# Interface swaps in a nanobody against a Corynebacterium antitoxin

The target was a Corynebacterium ribbon-helix-helix domain protein, the antitoxin component of a toxin-antitoxin system.

Target sequence: MFGLFKKKEPASHIAADKTTTPMSPAMTLMMAQEIPMLDSKDRVRVYEILDNYDGPEITSQEELPQEIRDLMDL

Starting nanobody, numbered sequentially rather than by an antibody scheme: EVQLVESGGGLVQPGGSLTLSCAASGFTSDIYFMAWYRQAPGKKRELVAGVLFKHILSYMDSVKGRFTISRDNAKNSVYLQMNSLRAEDTAVYYCAAVDWDSGGKLYWGQGTLVTVSS

Computed backbone of the complex, before any changes:
């Protein structure tokens, strides 16, 4: 059973290929605790924005993309 | 019953490496945040690294370039590869998780001790 290559690709590629991070740990925790308060459409939109984020590391609420701030009432 | 079980802690020399593992079980909804925290004696527990959703990673500054968090979503497991360990990394390491049913609250493991000492 050589399915190991397929099982490794999602986790190992994510970890190995994404050594830069969009947010500091404090911001990531804040986002993790606030996202459940959103409806499902807004959760998906926040995920999409973060997944495609290519800017400098976000270390405060003021540094969040404006659309995320609007969606989360920040 | 919700459980987070850490493993992989131990005694290691400065400059050495360890891999921590955490297996989650008993959750009734998807886990969308998994993280490693650490607590040194007399210190506050601090967030070391986290995975938001599938692959949005974060690291505290002092571990960037040395530690790598990864997640196996099929197994609900999170890992912390710790390289170039220093005495200051000595702590109890805790796995933490948030699922959709928790309202943003963290579930915690019991911790695994990492000692970095010459």
């Amino acid at each position: 059973m050589f399915g190991l290559f397929k099982k490794k690709e999602p986790a190992s590629h994510i970890a190995a290929d994404k050594t830069t991070t969009p947010m500091s740990p404090a911001m990531t925790l804040m986002m993790a605790q606030e996202i459940p308060m959103l409806d499902s459409k807004d959760r998906v939109r926040v995920y999409e924005i973060l997944d495609n984020y290519d800017g400098p590391e976000i270390t405060s609420q003021e540094e969040l993309p404006q659309e995320i701030r609007d969606l989360m009432d920040l | 019953e919700v459980q987070l079980v850490e493993s992989g802690g131990g005694l290691v020399q400065p400059g050495g490496s360890l891999t921590l593992s955490c297996a989650a079980s008993g959750f009734t909804s998807d886990i969308y945040f998994m993280a490693w925290y650490r607590q040194a004696p007399g210190k506050k527990r601090e967030l070391v690294a986290g995975v938001l959703f599938k692959h949005i990673l974060s690291y505290m500054d002092s571990v960037k370039g040395r530690f790598t968090i990864s997640r196996d979503n099929a197994k609900n497991s999170v890992y912390l590869q710790m390289n170039s360990l220093r005495a200051e990394d000595t702590a109890v390491y805790y796995c933490a998780a948030v699922d959709w049913d928790s309202g943003g609250k963290l579930y915690w493991g019991q911790g695994t001790l990492v000692t970095v000492s010459s």

All structures and outcomes here were computed predictions, and no affinity was measured.

## 1. Leu106 to Arg

As a result of swapping Leu106 to Arg in CDR3, predicted affinity dropped. The leucine had rested against target Leu29, and the mutant could not be placed reliably. A charged side chain was probably a poor partner for that hydrophobic helix residue. The starting nanobody remained the working design.

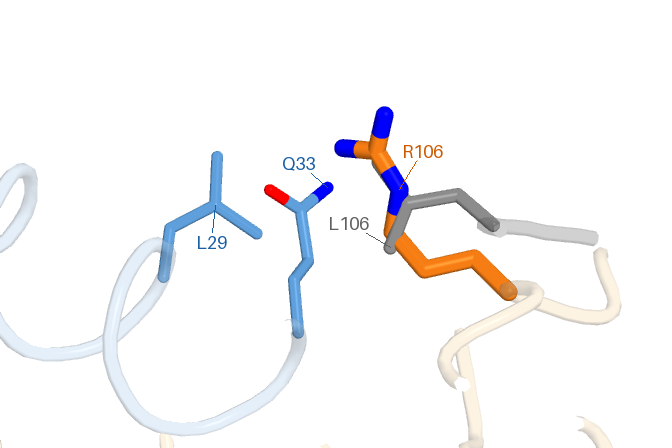
Leu106 to Arg, with the old side chain in gray, the new one in orange, and target Leu29 and Gln33 in blue. Only one of the repeated predictions is pictured each time, with dashes for its possible hydrogen bonds; only those that persist from model to model count as bonds in the text.

## 2. Ser58 to Asp

There was reason to expect that Ser58 to Asp, in CDR2, made binding much weaker. The serine had touched target Pro25 and hydrogen-bonded to target Thr28, whereas the mutant gave no dependable complex. A site suited to a small hydroxyl may have been unable to bury a carboxylate. Ser58 stayed.

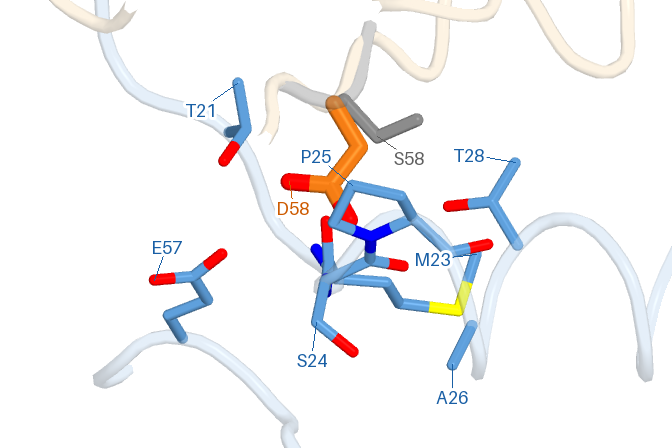
Ser58 to Asp, overlaid on the earlier pose, near target Pro25, Thr28 and Glu57.

## 3. Val98 to Ala

Following Val98 to Ala in CDR3, predicted binding was greatly enhanced. Neither residue contacted the target consistently. Elsewhere, binder Phe33 and Leu52 lost their packing against target Thr28, and binder Ser58 lost target Pro25. These contacts did not explain the gain, though a smaller side chain might have let CDR3 settle differently. This mutant became the working design.

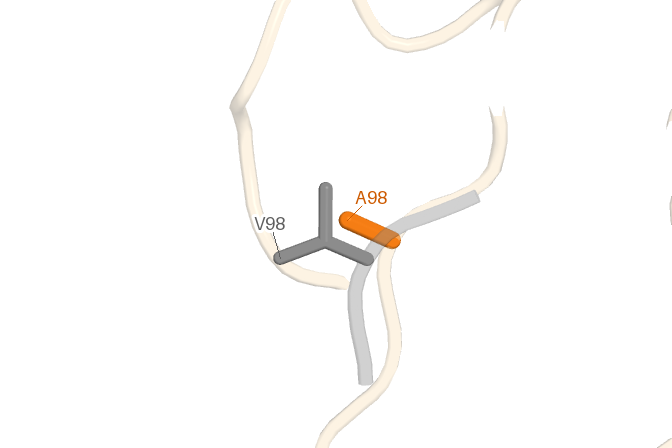
Val98 to Ala, with no target residue close enough to be drawn.

## 4. Tyr59 to Met and Gly104 to Val

For the mutant combining Tyr59 to Met in CDR2 with Gly104 to Val in CDR3, computed binding strength shrank sharply. The tyrosine had leaned on target Thr21, and the glycine had grazed target Ala32, Gln33 and Pro36. No convincing bound arrangement emerged afterward. Lost ring packing or crowding by valine could have been responsible, and neither swap was kept.

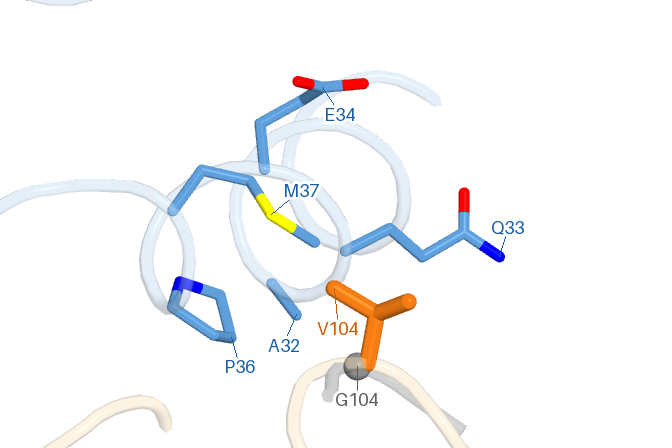
Gly104 to Val, overlaid on the earlier pose, near target Ala32, Gln33 and Pro36.

## 5. Leu52 to Tyr and Gly103 to Trp

The predicted outcome of Leu52 to Tyr in CDR2 and Gly103 to Trp in CDR3 was a large loss of target engagement. The leucine had sat against target Ala32 and Ile35, while the glycine had skimmed target Gln33, Pro36 and Met37. The mutant's placement was uncertain. Either new aromatic side chain may have been too bulky for this helical surface, and both were dropped.

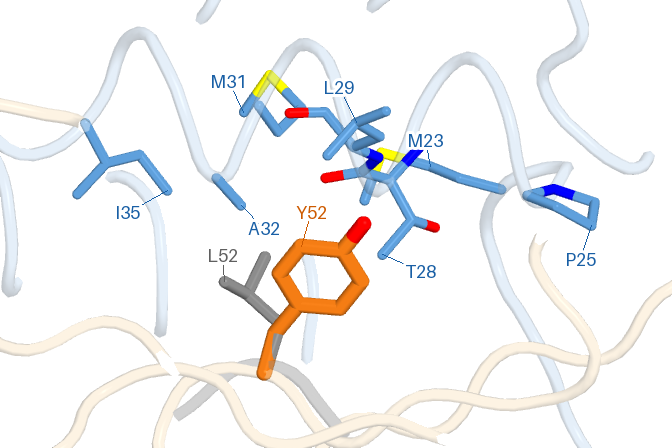
Leu52 to Tyr, overlaid on the earlier pose, near target Thr28, Ala32 and Ile35.

## 6. Gly104 to Asn

As a result of Gly104 to Asn alone, much of the predicted affinity was lost. Asparagine packed against target Gln33, which glycine had only brushed, so the contacts offered no clear cause. The loop may have needed glycine's small size or backbone freedom, which would also fit the earlier valine mutant. Gly104 was retained.

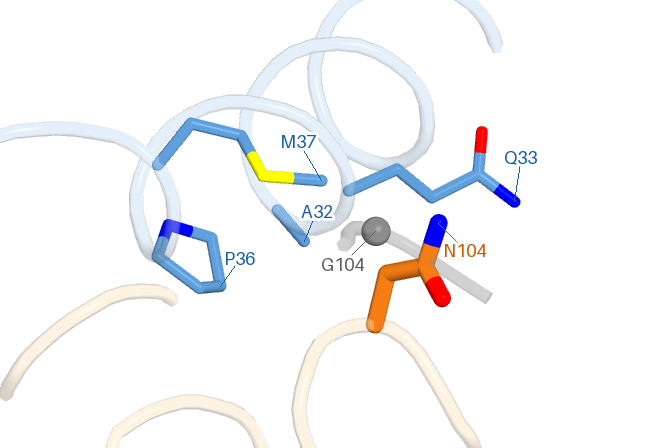
Gly104 to Asn beside target Ala32, Gln33, Pro36 and Met37.

## 7. Tyr32 to Ala

Tyr32 to Ala, in CDR1, was expected to make binding far weaker. The tyrosine had covered target Ala32 and Pro36 and hydrogen-bonded to the backbone of that target alanine. Its replacement made no lasting contact, presumably because a methyl group could not span the gap. The working design kept Tyr32.

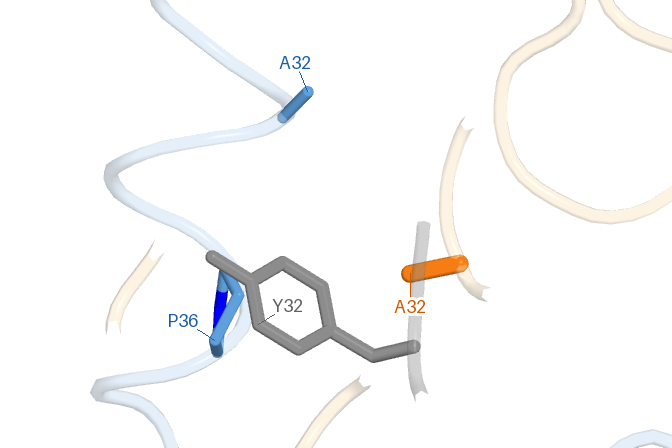
Binder Tyr32 to Ala beside target Ala32 and Pro36.

## 8. Leu57 to Thr and Trp100 to Val

Following Leu57 to Thr in CDR2 and Trp100 to Val in CDR3, modelled binding was enhanced. Leucine had scarcely reached the target loop, but threonine packed against its Thr19, hydrogen-bonded to Thr21 and formed a backbone-to-backbone hydrogen bond with Thr20. Valine kept the tryptophan's contact with target Arg43 while giving up Ile35 and Pro36.

Elsewhere, binder Tyr32 gained target Ile35, and binder Phe33 and Leu47 gained target Leu29. Binder Tyr59 eased off target Thr21, and binder Asp61 no longer sat near the like-charged target Glu57. A small polar residue plausibly suited the threonine-rich loop, but the swaps could not be credited separately. Both entered the working design.

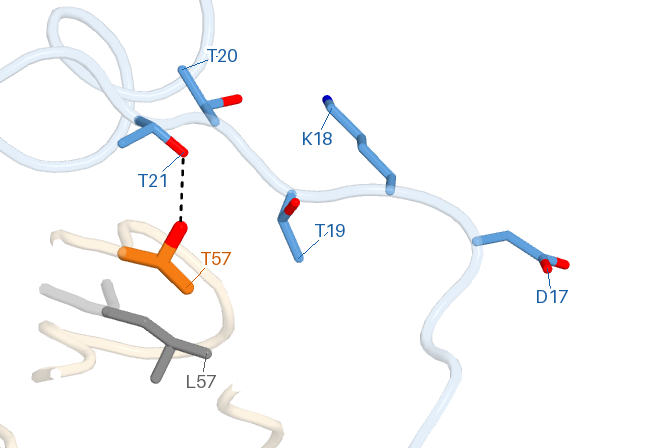
Leu57 to Thr beside target Thr19, Thr20 and Thr21.

## 9. Ile56 to Leu and Tyr59 to Asn

For the CDR2 mutant carrying Ile56 to Leu and Tyr59 to Asn, predicted binding strength shrank. Leucine kept the isoleucine's contacts with target Pro22, Tyr47, Leu50 and Asp51 and added Thr20. Asparagine retained a glancing contact with target Pro25 but not Thr21, and binder Leu52 lost target Thr28. Subtly altered packing may have mattered, though neither swap could be singled out. Both were discarded.

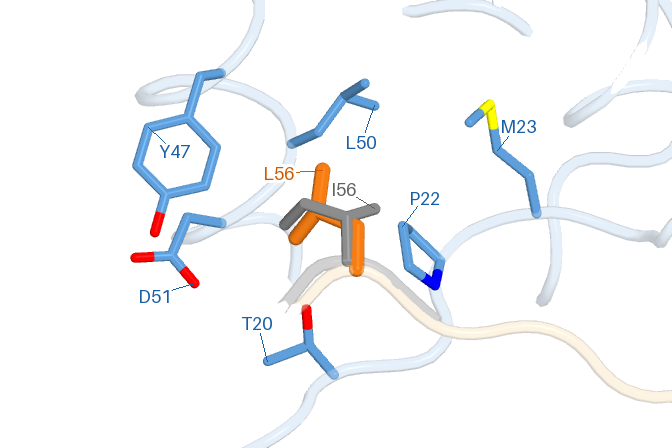
Ile56 to Leu among target Thr20, Pro22, Tyr47, Leu50 and Asp51.

## 10. Tyr32 to Ile

The computed outcome of Tyr32 to Ile for target engagement was a loss. Isoleucine still reached target Ile35 and Pro36, but neither packed against nor hydrogen-bonded to target Ala32. Binder Leu47 also lost target Leu29, and binder Leu52 lost target Thr28. Hydrophobic bulk apparently replaced only part of what tyrosine supplied, and Tyr32 stayed.

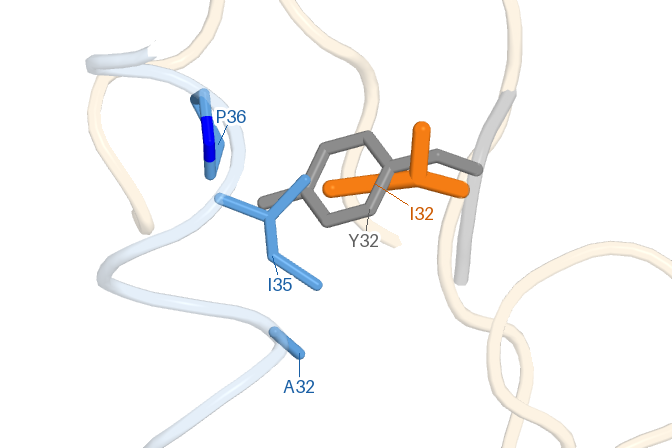
Binder Tyr32 to Ile beside target Ala32, Ile35 and Pro36.

## 11. His55 to Gly

As a result of His55 to Gly in CDR2, predicted affinity fell steeply. The histidine had lain against target Lys18 and Thr19, paired its backbone with that of Thr20, and both touched and hydrogen-bonded to Tyr47 and Asp51. With glycine, no trustworthy complex was found. Removing the side chain probably broke a bridge between the target's loop and helix. The swap was rejected.

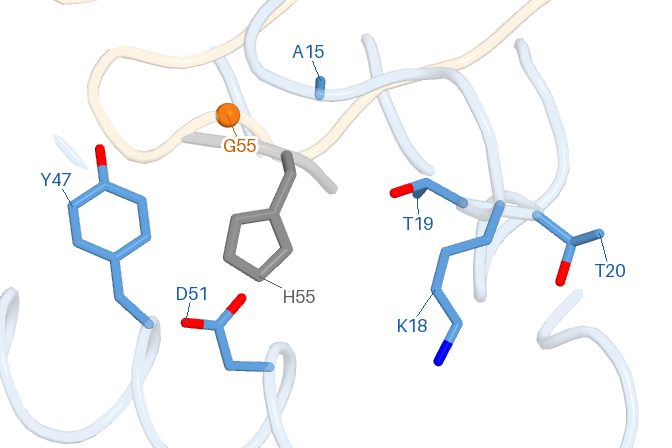
His55 to Gly beside target Lys18, Thr19, Thr20, Tyr47 and Asp51.

## 12. Leu52 to Ser

There was reason to expect that Leu52 to Ser made binding much weaker. The leucine had nestled against target Thr28, Ala32 and Ile35, and the mutant had no well-defined position. Serine was probably too short and polar for this patch. Alongside the earlier tyrosine double mutant, this suggested a preference for a medium-sized hydrophobic residue. Leu52 remained.

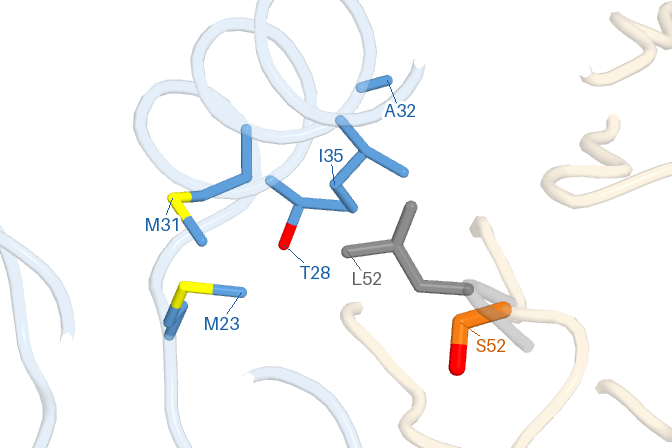
Leu52 to Ser, overlaid on the earlier pose, near target Thr28, Ala32 and Ile35.

## 13. Gly103 to Gln

Following Gly103 to Gln, predicted binding was essentially unaltered. Glycine had lightly touched target Pro36 and Met37, and glutamine did the same with Gln33 and Pro36. Binder Gly104 gained a backbone hydrogen bond to target Gln33 without evident benefit. This peripheral position seemed to have room for a flexible side chain, but the swap was not carried forward.

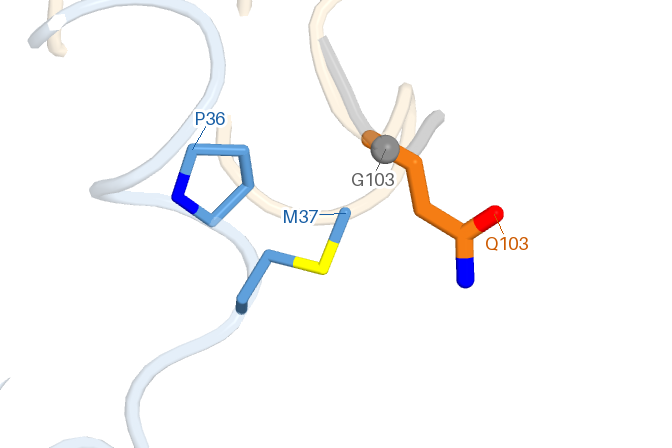
Gly103 to Gln near target Pro36 and Met37.

## 14. His55 to Asn

For the His55 to Asn mutant, modelled binding strength grew. Asparagine preserved the hydrogen bonds to target Thr20, Tyr47 and Asp51 and the packing against Thr19 and Tyr47. It stopped packing against target Lys18 and Asp51 but added a hydrogen bond to the Lys18 backbone. Unlike glycine, the compact amide apparently maintained and extended the polar bridge. It joined the working design.

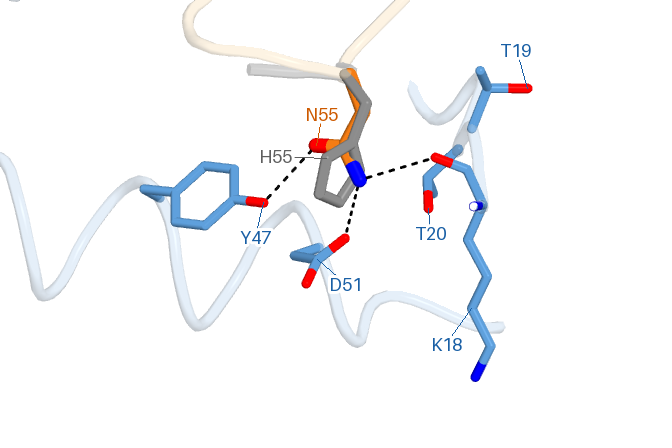
His55 to Asn beside target Lys18, Thr19, Thr20, Tyr47 and Asp51.

## 15. Thr57 to Ile

The predicted outcome of Thr57 to Ile was a loss of engagement. Isoleucine merely rested on target Thr21, without the threonine's Thr19 packing or its hydrogen bonds to Thr20 and Thr21. Binder Asn55 also lost its bonds to the target backbone at Lys18 and Thr20, and binder Leu52 lost target Thr28. The hydroxyl, absent from both isoleucine and the original leucine, probably helped align CDR2 with the target loop. Thr57 stayed.

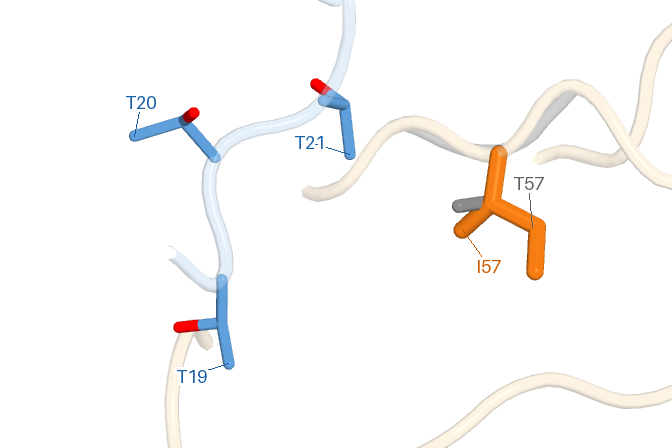
Thr57 to Ile beside target Thr19, Thr20 and Thr21.

## 16. Phe33 to Ser

As a result of Phe33 to Ser in CDR1, computed affinity declined heavily. The ring had covered target Leu29 and Ala32, whereas serine only grazed the latter. Binder Thr57 gained a hydrogen bond to the backbone of target Thr20, seemingly too little to offset the missing hydrophobic contact. Phe33 was kept.

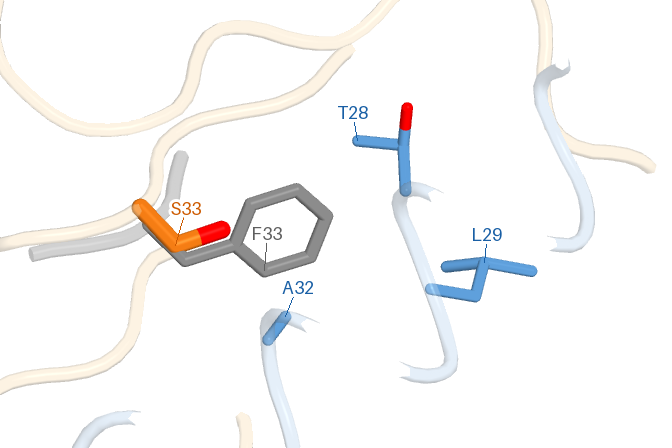
Phe33 to Ser beside target Thr28, Leu29 and Ala32.

## 17. Phe33 to Asp

Phe33 to Asp was expected to make binding far weaker. The swap removed the ring that lay on target Leu29 and Ala32, and no reliable binding mode remained. As with serine, a short polar residue seemed ill suited to this nonpolar surface, and burying a charge may have added a cost. The working design was unchanged.

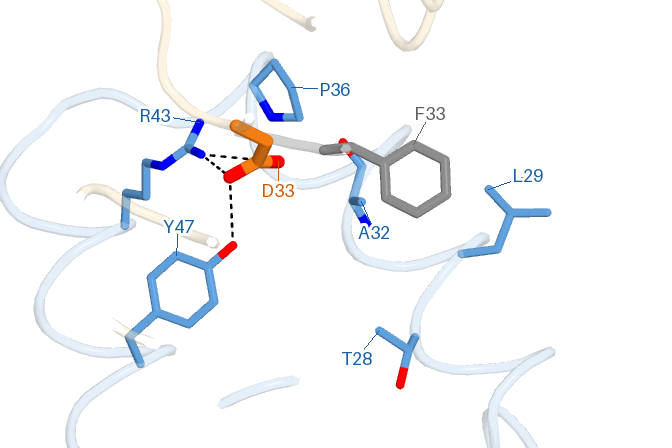
Phe33 to Asp with target Thr28, Leu29, Ala32 and Pro36.

## 18. Ile56 to Arg

Following Ile56 to Arg, predicted binding was greatly reduced. The isoleucine had fitted among target Pro22, Tyr47, Leu50 and Asp51, and the mutant could not be positioned with confidence. Despite the nearby aspartate, this mostly hydrophobic site probably could not accommodate a long, charged side chain. Ile56 was retained.

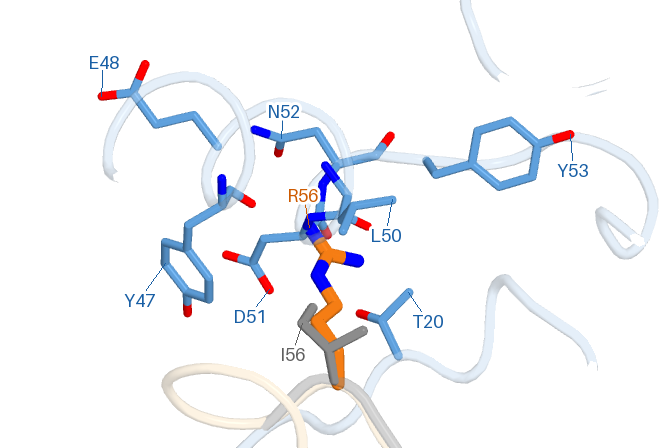
Ile56 to Arg, overlaid on the earlier pose, near target Tyr47, Leu50 and Asp51.

## The final design and what the target favored

The best design carried His55 to Asn, Leu57 to Thr, Val98 to Ala and Trp100 to Val. Its interface was modelled confidently, and its predicted binding was far better than that of the starting nanobody.

Final sequence: EVQLVESGGGLVQPGGSLTLSCAASGFTSDIYFMAWYRQAPGKKRELVAGVLFKNITSYMDSVKGRFTISRDNAKNSVYLQMNSLRAEDTAVYYCAAADVDSGGKLYWGQGTLVTVSS

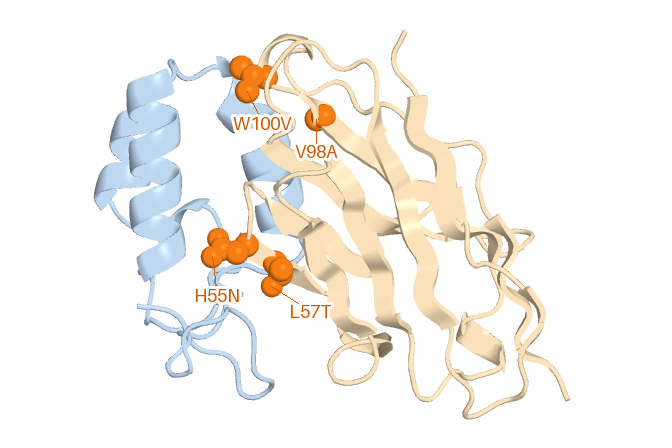
The final complex, with the target in pale blue, the binder in pale orange and the side chains that differ from the start as orange spheres.

The predictions favored hydrophobic cover for the target's helical surface from Thr28 to Pro36, supplied by binder Tyr32, Phe33 and Leu52, with the tyrosine adding a hydrogen bond. Binder Ile56 provided similar cover around target Pro22, Tyr47 and Leu50. Along the target loop from Lys18 to Thr21, they favored compact, neutral hydrogen-bonding residues: binder Thr57, and Asn55, which also reached target Tyr47 and Asp51. Small residues were preferred at binder Ser58, Ala98 and Gly104, while the contribution of Val100 was never isolated.

The changes to avoid, according to the predictions, were stripping away the side chain at binder position 32 or 55, putting a small polar residue at 33 or 52, losing the hydroxyl at 57, enlarging Gly104, and introducing charge as aspartate at 33 or 58 or as arginine at 56 or 106.